# Fitting a minibinder to a Pseudonocardia DUF3846 protein

The binder covers a patch of the target made of an exposed helix, the loops on either side of it and the end of the C-terminal helix. The target is a DUF3846 domain-containing protein from an unclassified Pseudonocardia, and the binder is a helical miniprotein of 85 residues. Every structure and binding outcome here is computed, and none comes from an experiment.

Target sequence: MNETATIKVMTIAPNGDLSDVELPSGNVLQGLYSAIGCHCVDLLRLTDTLDMWVDDDGLMNGSAVNMPATAVAHAFGWTHQIYAGTVVLAEHSANGDTVSLRPELRAAVRGILGA

Starting binder: MSKQKKALKWFRIVIKRSPVENVYSNIILMADSFKEQVKGDPEAVKVAEELKERVEKAFEEAGGDLEKLREKMYKAINELIEKVD

In silico complex, binder last:
């Protein structure tokens, strides 16, 4: 993969703002840290391909509860926790690499949220 | 659709999907956070407060029966969604 290539992901802010964001494919982890605003991330594998990246410390560091992200996680069956802070939705390949969020899944998430 | 009505629809997803042992505490915590996030908007704050009141009443009426609690909370959120423009 070209080091200048990007992947296209979606952020969900605690207030419900949805943003399309490009991250460098050669430095996805730092891109996640920057997009979320944290030092440590956790991964929820919502489906065979759909990932939600969250601030691993978000509930402990005073971040605002992210109701829309929590609703998305619950809609996909991840129901035992609430989440705080900005989250990133992306996908993973069969090799486990983080890749772009497909337009179809982007639309499905927007539909769940009424956006 | 107002931001508070959108938020209520998100709360409804959580009420439907949360484990019965967590649903009450999840909604109270989420409602308190929402209230803080919208503290400059009196109408949104009023909706958050009314959600809490209805959910607390559901908790009292359920008397420790967790499935009854979820049912009452789900009825309460639906009624509030219909009330809010």
């Amino acid at each position: 993969m070209n080091e200048t290539a990007t992947i296209k992901v979606m952020t969900i802010a605690p207030n419900g703002d949805l943003s399309d964001v490009e991250l460098p494919s050669g430095n996805v982890l730092q891109g996640l840290y920057s997009a979320i605003g944290c030092h440590c991330v956790d991964l929820l594998r919502l489906t065979d391909t759909l990932d939600m990246w969250v601030d691993d410390d978000g509930l402990m560091n005073g971040s605002a509860v992210n109701m829309p992200a929590t609703a998305v996680a619950h809609a996909f069956g991840w129901t035992h926790q609430i989440y705080a802070g900005t989250v990133v939705l992306a996908e993973h390949s069969a090799n486990g690499d983080t890749v772009s969020l497909r337009p179809e899944l982007r639309a499905a998430v927007r539909g769940i949220l009424g956006a | 659709m107002s931001k508070q009505k959108k938020a209520l629809k998100w709360f409804r997803i959580v009420i439907k999907r949360s484990p019965v042992e967590n649903v009450y505490s999840n909604i109270i915590l989420m409602a308190d956070s929402f209230k803080e996030q919208v503290k400059g908007d009196p109408e949104a704050v009023k909706v958050a407060e009314e959600l809490k009141e209805r959910v607390e009443k559901a908790f009292e009426e359920a008397g420790g029966d967790l499935e009854k609690l979820r049912e009452k909370m789900y009825k309460a959120i639906n009624e509030l969604i219909e009330k809010v423009d």

At the outset, binder helix 1 lies across target Met67, Pro68, Ala71, His74, Ala75 and Leu113. The loop after it reaches target Thr79, and helix 2 runs back over target Ile82, Met67, Val65 and Ala64. Each mutant is compared with the parent, meaning the best design so far, and its mutations are kept only if it improves on that parent.

## The patch around target Met67 and its margins

In the Trp10→Met mutant, predicted recognition of the target is far poorer than in the parent. Binder Trp10 rests against target Met67, Pro68 and Leu113 and hydrogen bonds to the Leu113 backbone. With methionine, the binder cannot be placed reliably. A flexible thioether probably cannot replace a broad ring that also carries an NH donor.

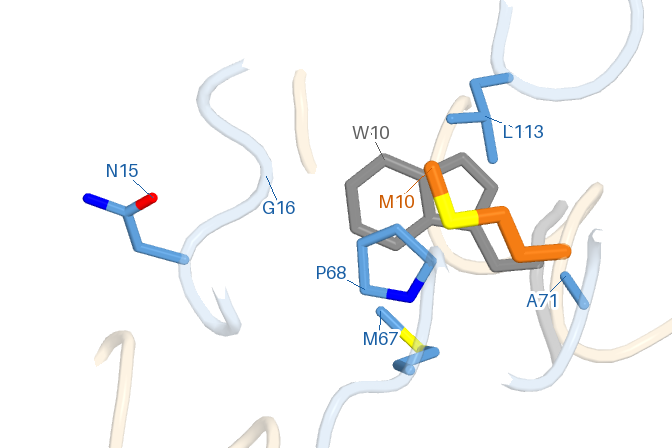
Trp10→Met near target Met67, Pro68, Ala71 and Leu113, with the old side chain in gray, the new one in orange and target residues in blue. Only one of the repeated predictions is pictured each time, with dashes for its possible hydrogen bonds; only those that persist from model to model count as bonds in the text.

The Lys9→Asn mutant is predicted to bind the target worse. Neither residue makes a lasting contact with the target, so the contacts do not explain the loss. One possibility is that asparagine, a poor helix former, unsettles the turn carrying binder Trp10.

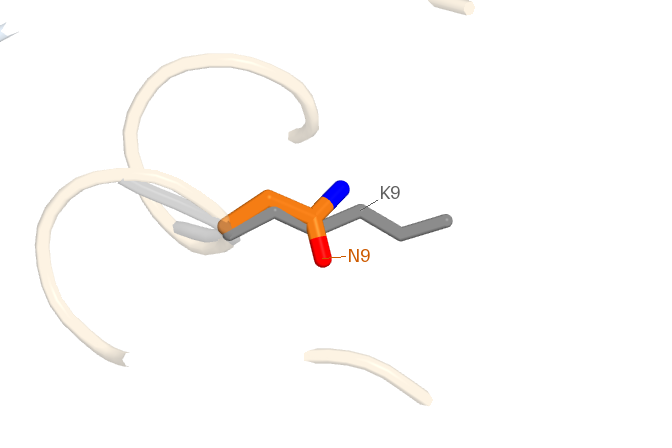
Lys9→Asn on the binder, with no target residue near enough to be drawn.

Predicted binding with Gln37→Pro holds. Glutamine touches target Ala64 and hydrogen bonds to the backbone of target Val65, whereas proline meets target Met67. Binder Ser18 and Ser33 lose their hydrogen bonds to the target, while binder Trp10, Val14 and Asn22 pick up target Ala71, Thr70 and His80, respectively. The new packing may offset the lost bonds, but with no net gain, Gln37 stays.

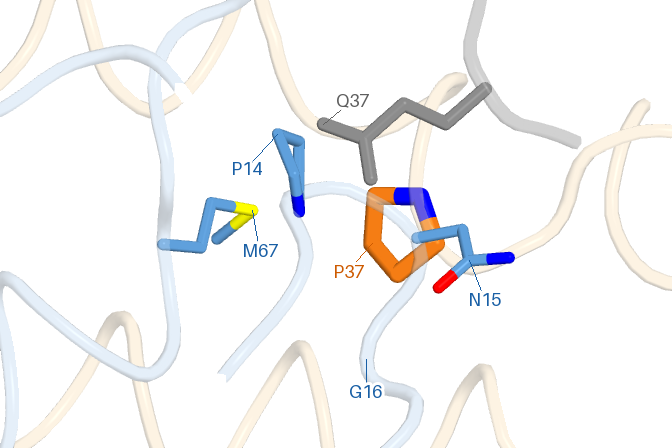
Gln37→Pro with target Pro14, Asn15, Gly16 and Met67, the parent superimposed on the mutant's pose.

Met30→Gln greatly weakens modelled binding. Both side chains reach from helix 2 to target Met67 and Ile82, so the difference is probably chemical. An amide between these hydrophobic residues would give up water without finding good hydrogen-bond partners.

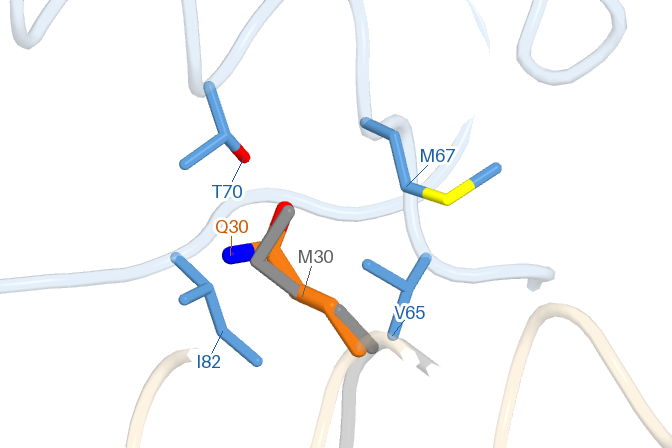
Met30→Gln among target Val65, Met67, Thr70 and Ile82.

In the Lys6→Tyr mutant, computed recognition is poorer than in the parent. Lysine only grazes target Gly114, while tyrosine lies against it and hydrogen bonds to its backbone, and binder Ile13 gains target Ala75. These additions do not explain the decline, though contacts so near the target's C-terminus may be worth little.

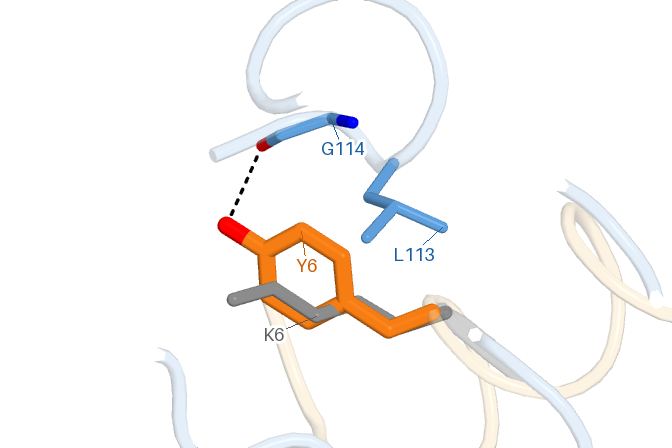
Lys6→Tyr beside target Leu113 and Gly114.

## Target His74 and Ile82, and the binder's tail

The Arg17→Gln/Ser18→Tyr/Ser33→Tyr mutant is predicted to bind far worse. In the parent, Arg17 lies over target His74 and Ala75, Ser18 hydrogen bonds to that histidine, and Ser33 bonds to the backbone of target Val65. The mutant has no dependable docked arrangement. Tyrosines may crowd sites where serines fit closely, but no single mutation can be blamed.

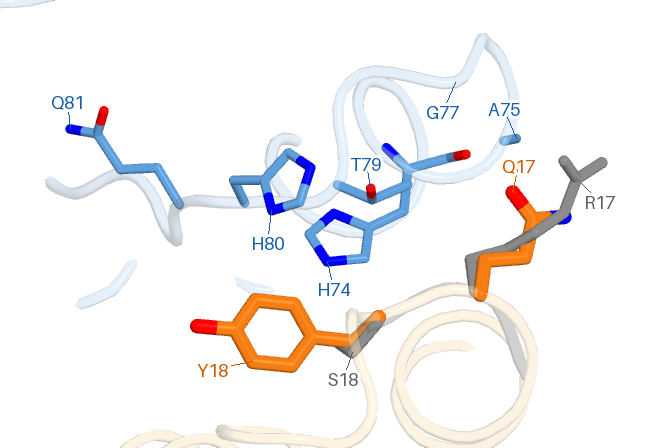
Ser18→Tyr and Arg17→Gln near target His74, Ala75 and Thr79, with the mutant laid onto the parent's pose.

Modelled binding with Leu29→Gln stays about level, and leucine is retained. Either side chain rests on target Ile82. The same amide is costly at binder position 30, which suggests that position 29 is more exposed, letting glutamine pack with its methylenes while its tip stays in water.

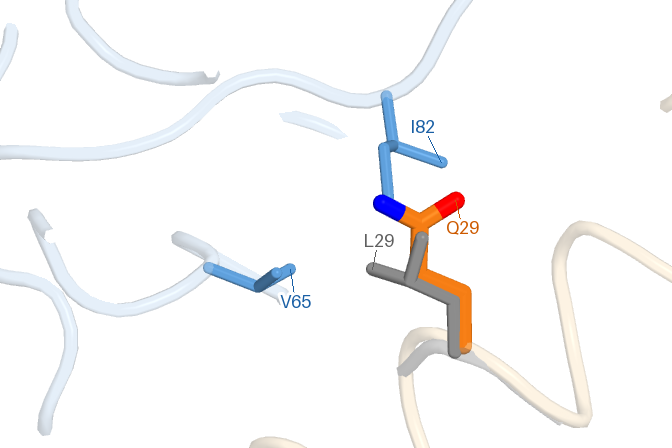
Leu29→Gln next to target Val65 and Ile82.

Ser18→Asp weakens predicted binding. Aspartate keeps the hydrogen bond to target His74 and also touches target Thr79. Elsewhere, binder Ile13 gains target Ile112 and binder Met30 gains target Thr70, but binder Ser33 loses its bond to target Val65. That loss, or the cost of partly burying a carboxylate, may outweigh the added packing.

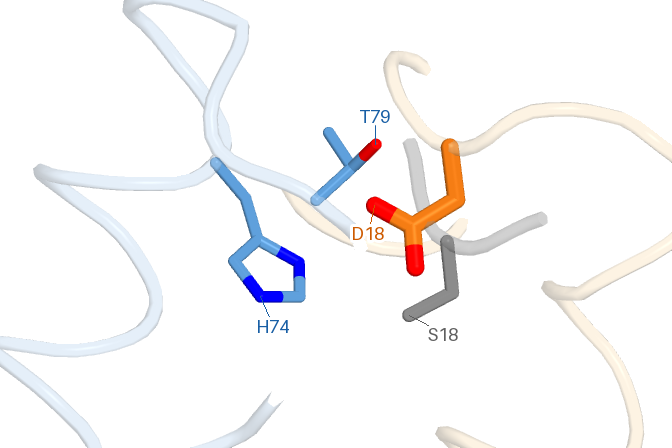
Ser18→Asp with target His74 and Thr79.

With Leu29→Asp, recognition is expected to be poorer than in the parent. Aspartate hardly reaches target Ile82, which both leucine and glutamine contact. The position seems to tolerate polarity in a longer, neutral side chain, but not in a short, charged one.

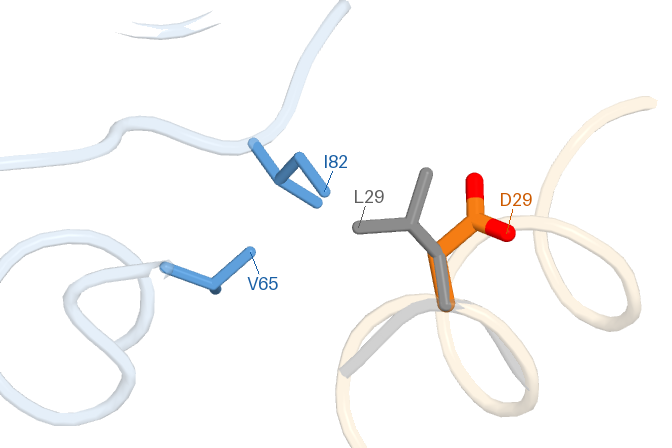
Leu29→Asp next to target Val65 and Ile82.

The Asp85→Pro mutant is predicted to bind about as well as the parent and is not kept. This is the binder's last residue, and it has no persistent target contact in either form. Proline presumably has little structure to disturb here.

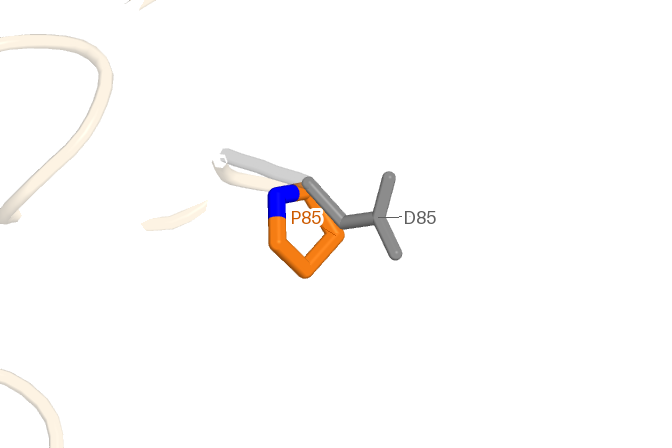
Asp85→Pro on the binder, with no target residue within drawing range.

## The target's Thr79 to Ile82 loop and the neighbouring core

Computed binding with Arg17→Lys/Asn26→Tyr/Lys46→Arg improves, and all three mutations pass into the new parent. Binder Asn26 touches only target Ile82, whereas tyrosine lies against target Gln81 and Ile82 and hydrogen bonds to the backbone of target His80 and Gln81. Binder Lys17 keeps target His74 but lets go of Ala75, and position 46, on helix 3, stays clear of the target. The tyrosine is an appealing explanation, since it offers both a ring and a hydroxyl, but this mutant does not isolate it.

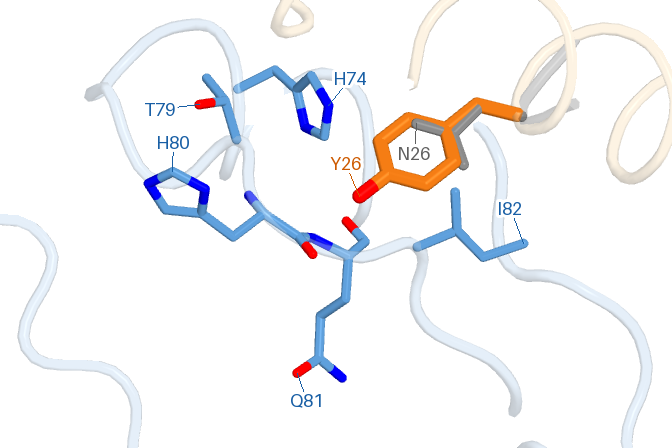
Asn26→Tyr with target His74, Thr79, His80, Gln81 and Ile82.

Val14→Gly/Met30→Leu/Phe34→His sharply weakens predicted binding. Valine contacts target Thr70 and His74, while glycine only brushes the histidine. Leucine keeps target Ile82 but loses Met67, and His34 puts a more polar ring against that methionine. Binder Ser18 and Tyr26 lose their bonds to target His74 and Gln81, respectively, although helix 1 gains some contact with target Ala71 and Ala75. A thinner hydrophobic core and a helix loosened by glycine are both plausible causes, and they cannot be separated here.

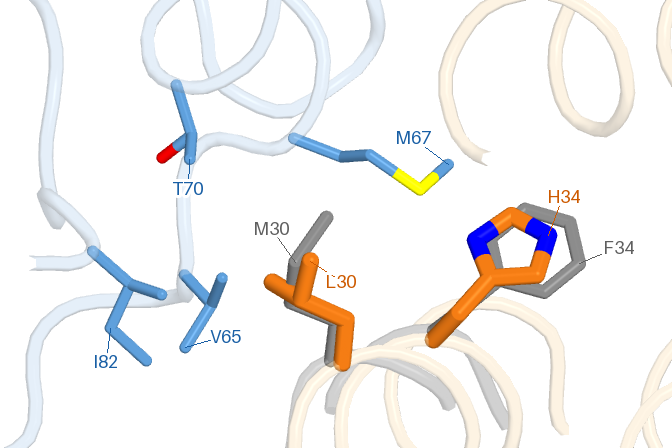
Met30→Leu and Phe34→His facing target Val65, Met67, Thr70 and Ile82.

In the Pro19→Asn mutant, predicted recognition is improved over the parent, so Asn19 is carried forward. Proline simply leans on target Thr79, while asparagine hydrogen bonds to its backbone. Binder Ile13, Lys17 and Ser18 also gain packing against target Ile112, Ala75 and His74, respectively. The new bond, perhaps helped by a less constrained loop, appears to seat the end of helix 1 more closely.

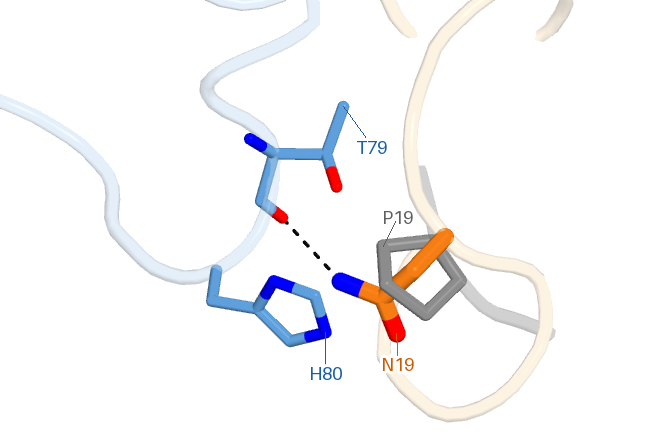
Pro19→Asn beside target Thr79 and His80.

The Phe11→Trp/Val14→Glu/Gln37→Leu mutant is expected to bind much worse. In the parent, Phe11 meets target Met67, Val14 now sits on target Thr70 and Ala71, and Gln37 bonds to the backbone of target Val65. No trustworthy complex emerges for the mutant. Added bulk, a buried charge and a missing amide could each contribute, although the earlier proline mutant suggests that the Gln37 bond can be spared.

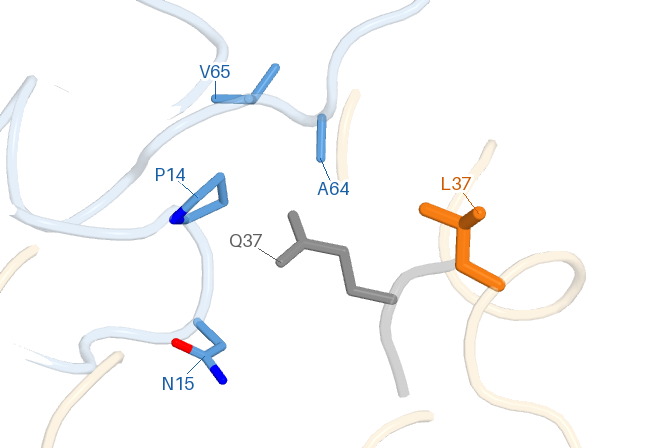
Gln37→Leu near target Pro14, Asn15, Ala64 and Val65, with the mutant laid onto the parent's pose.

Modelled binding with Asn19→Lys worsens greatly. The bond to the backbone of target Thr79 disappears, lysine makes only glancing contact there, and binder Ser18 stops packing against target His74. Lysine can donate hydrogen bonds too, so the site probably depends on asparagine's short reach or its lack of charge.

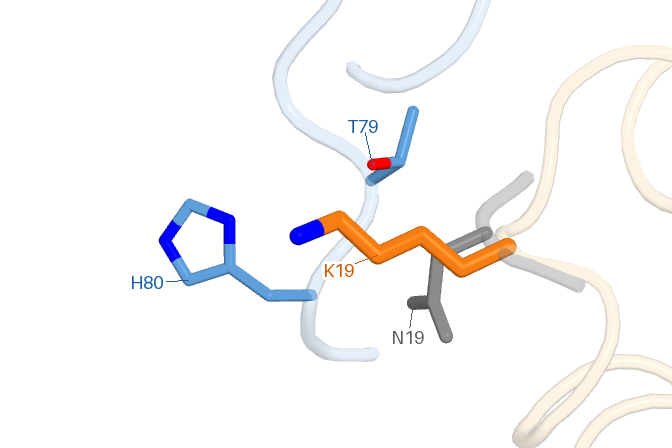
Asn19→Lys beside target Thr79 and His80.

## Binder helix 1 along the target's helical face

Ala7→Leu/Ile13→Leu/Leu29→Phe weakens predicted binding by a large margin. Alanine contacts target Met67, whereas Leu7 only skims target Pro14. Leu13 keeps target Ala71 but loses Ile112, and Phe29 adds target Val65 to its contact with Ile82. Binder Asn19 and Asn22 gain contacts with the target loop, but binder Lys17 comes off target His74 and Ala75, and binder Ser18 no longer packs against the histidine. The combined changes in shape may shift helix 1, with no one mutation identifiable as the cause.

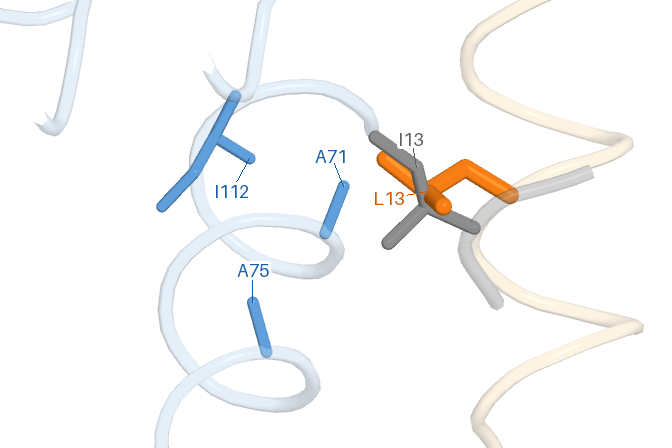
Ile13→Leu with target Ala71, Ala75 and Ile112.

In the Lys17→Arg mutant, computed recognition is poorer than in the parent. Both residues cover target His74 and Ala75, and binder Tyr26 even gains packing against target His80, so the contacts offer no explanation. This reversion does isolate position 17, and it suggests that the earlier triple mutant may owe some of its gain to lysine.

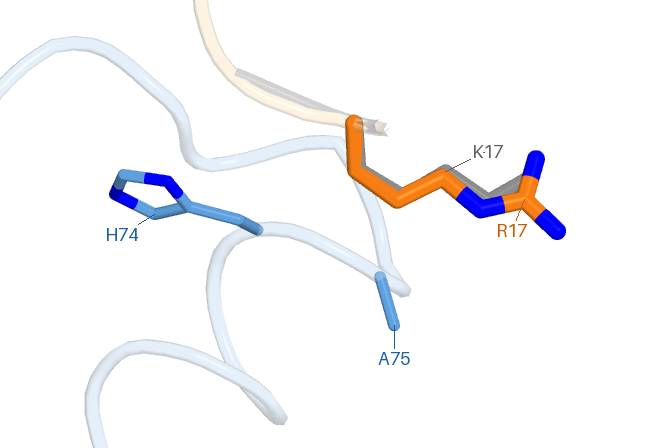
Lys17→Arg over target His74 and Ala75.

The Phe11→Leu mutant is predicted to bind far better and becomes the parent. Leucine keeps the contact with target Met67, while binder Trp10 gains target Asn15 and binder Met30 gains target Thr70. A smaller side chain that is still hydrophobic probably lets its neighbours settle more closely around the target methionine.

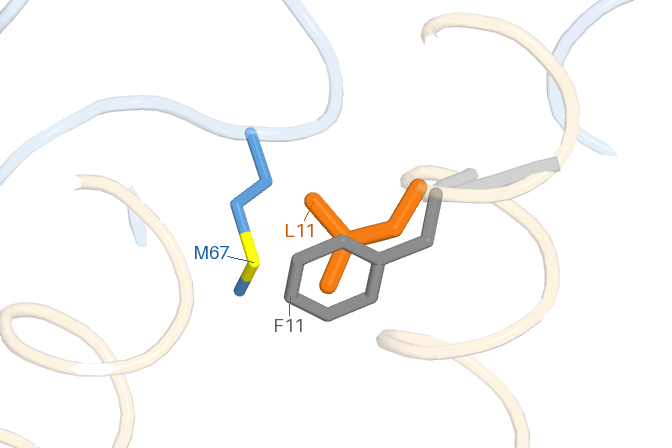
Phe11→Leu against target Met67.

## The whole interface

The best design overall carries Phe11→Leu/Arg17→Lys/Pro19→Asn/Asn26→Tyr/Lys46→Arg. It is predicted to bind far better than the starting binder, and its interface is modelled with confidence.

Final binder: MSKQKKALKWLRIVIKKSNVENVYSYIILMADSFKEQVKGDPEAVRVAEELKERVEKAFEEAGGDLEKLREKMYKAINELIEKVD

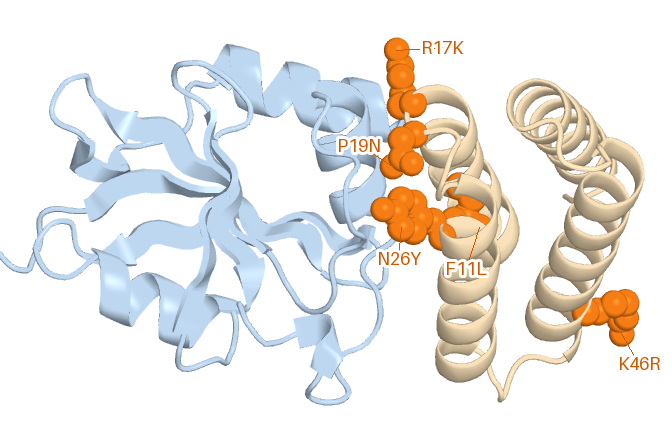
The final complex, with the target in pale blue, the binder in pale orange and side chains that differ from the start as orange spheres.

The predictions favor a snug hydrophobic collar around target Met67, formed by binder Ala7, Trp10, Leu11, Met30 and Phe34. Single mutations support tryptophan at 10, which also bonds to the backbone of target Leu113, methionine over glutamine at 30, and leucine over phenylalanine at 11. Binder Ile13 and Val14 extend this surface across target Ala71, though they are tested only in combinations.

Toward target His74 and the following loop, the predictions favor lysine over arginine at binder position 17, serine over aspartate at 18, and asparagine at 19. Asn19 and Tyr26 both hydrogen bond to the backbone of that loop, although the tyrosine's own contribution remains an inference. There is more freedom at binder positions 29, 37 and 85, which accept glutamine, proline and proline, respectively.

The changes to avoid, according to these models, are losing the indole at binder position 10, putting an amide at 30, placing aspartate at 18 or 29, and using lysine at 19. Even the peripheral lysines at 6 and 9 are preferred to the replacements tried, so a position with little target contact should not be assumed free to change.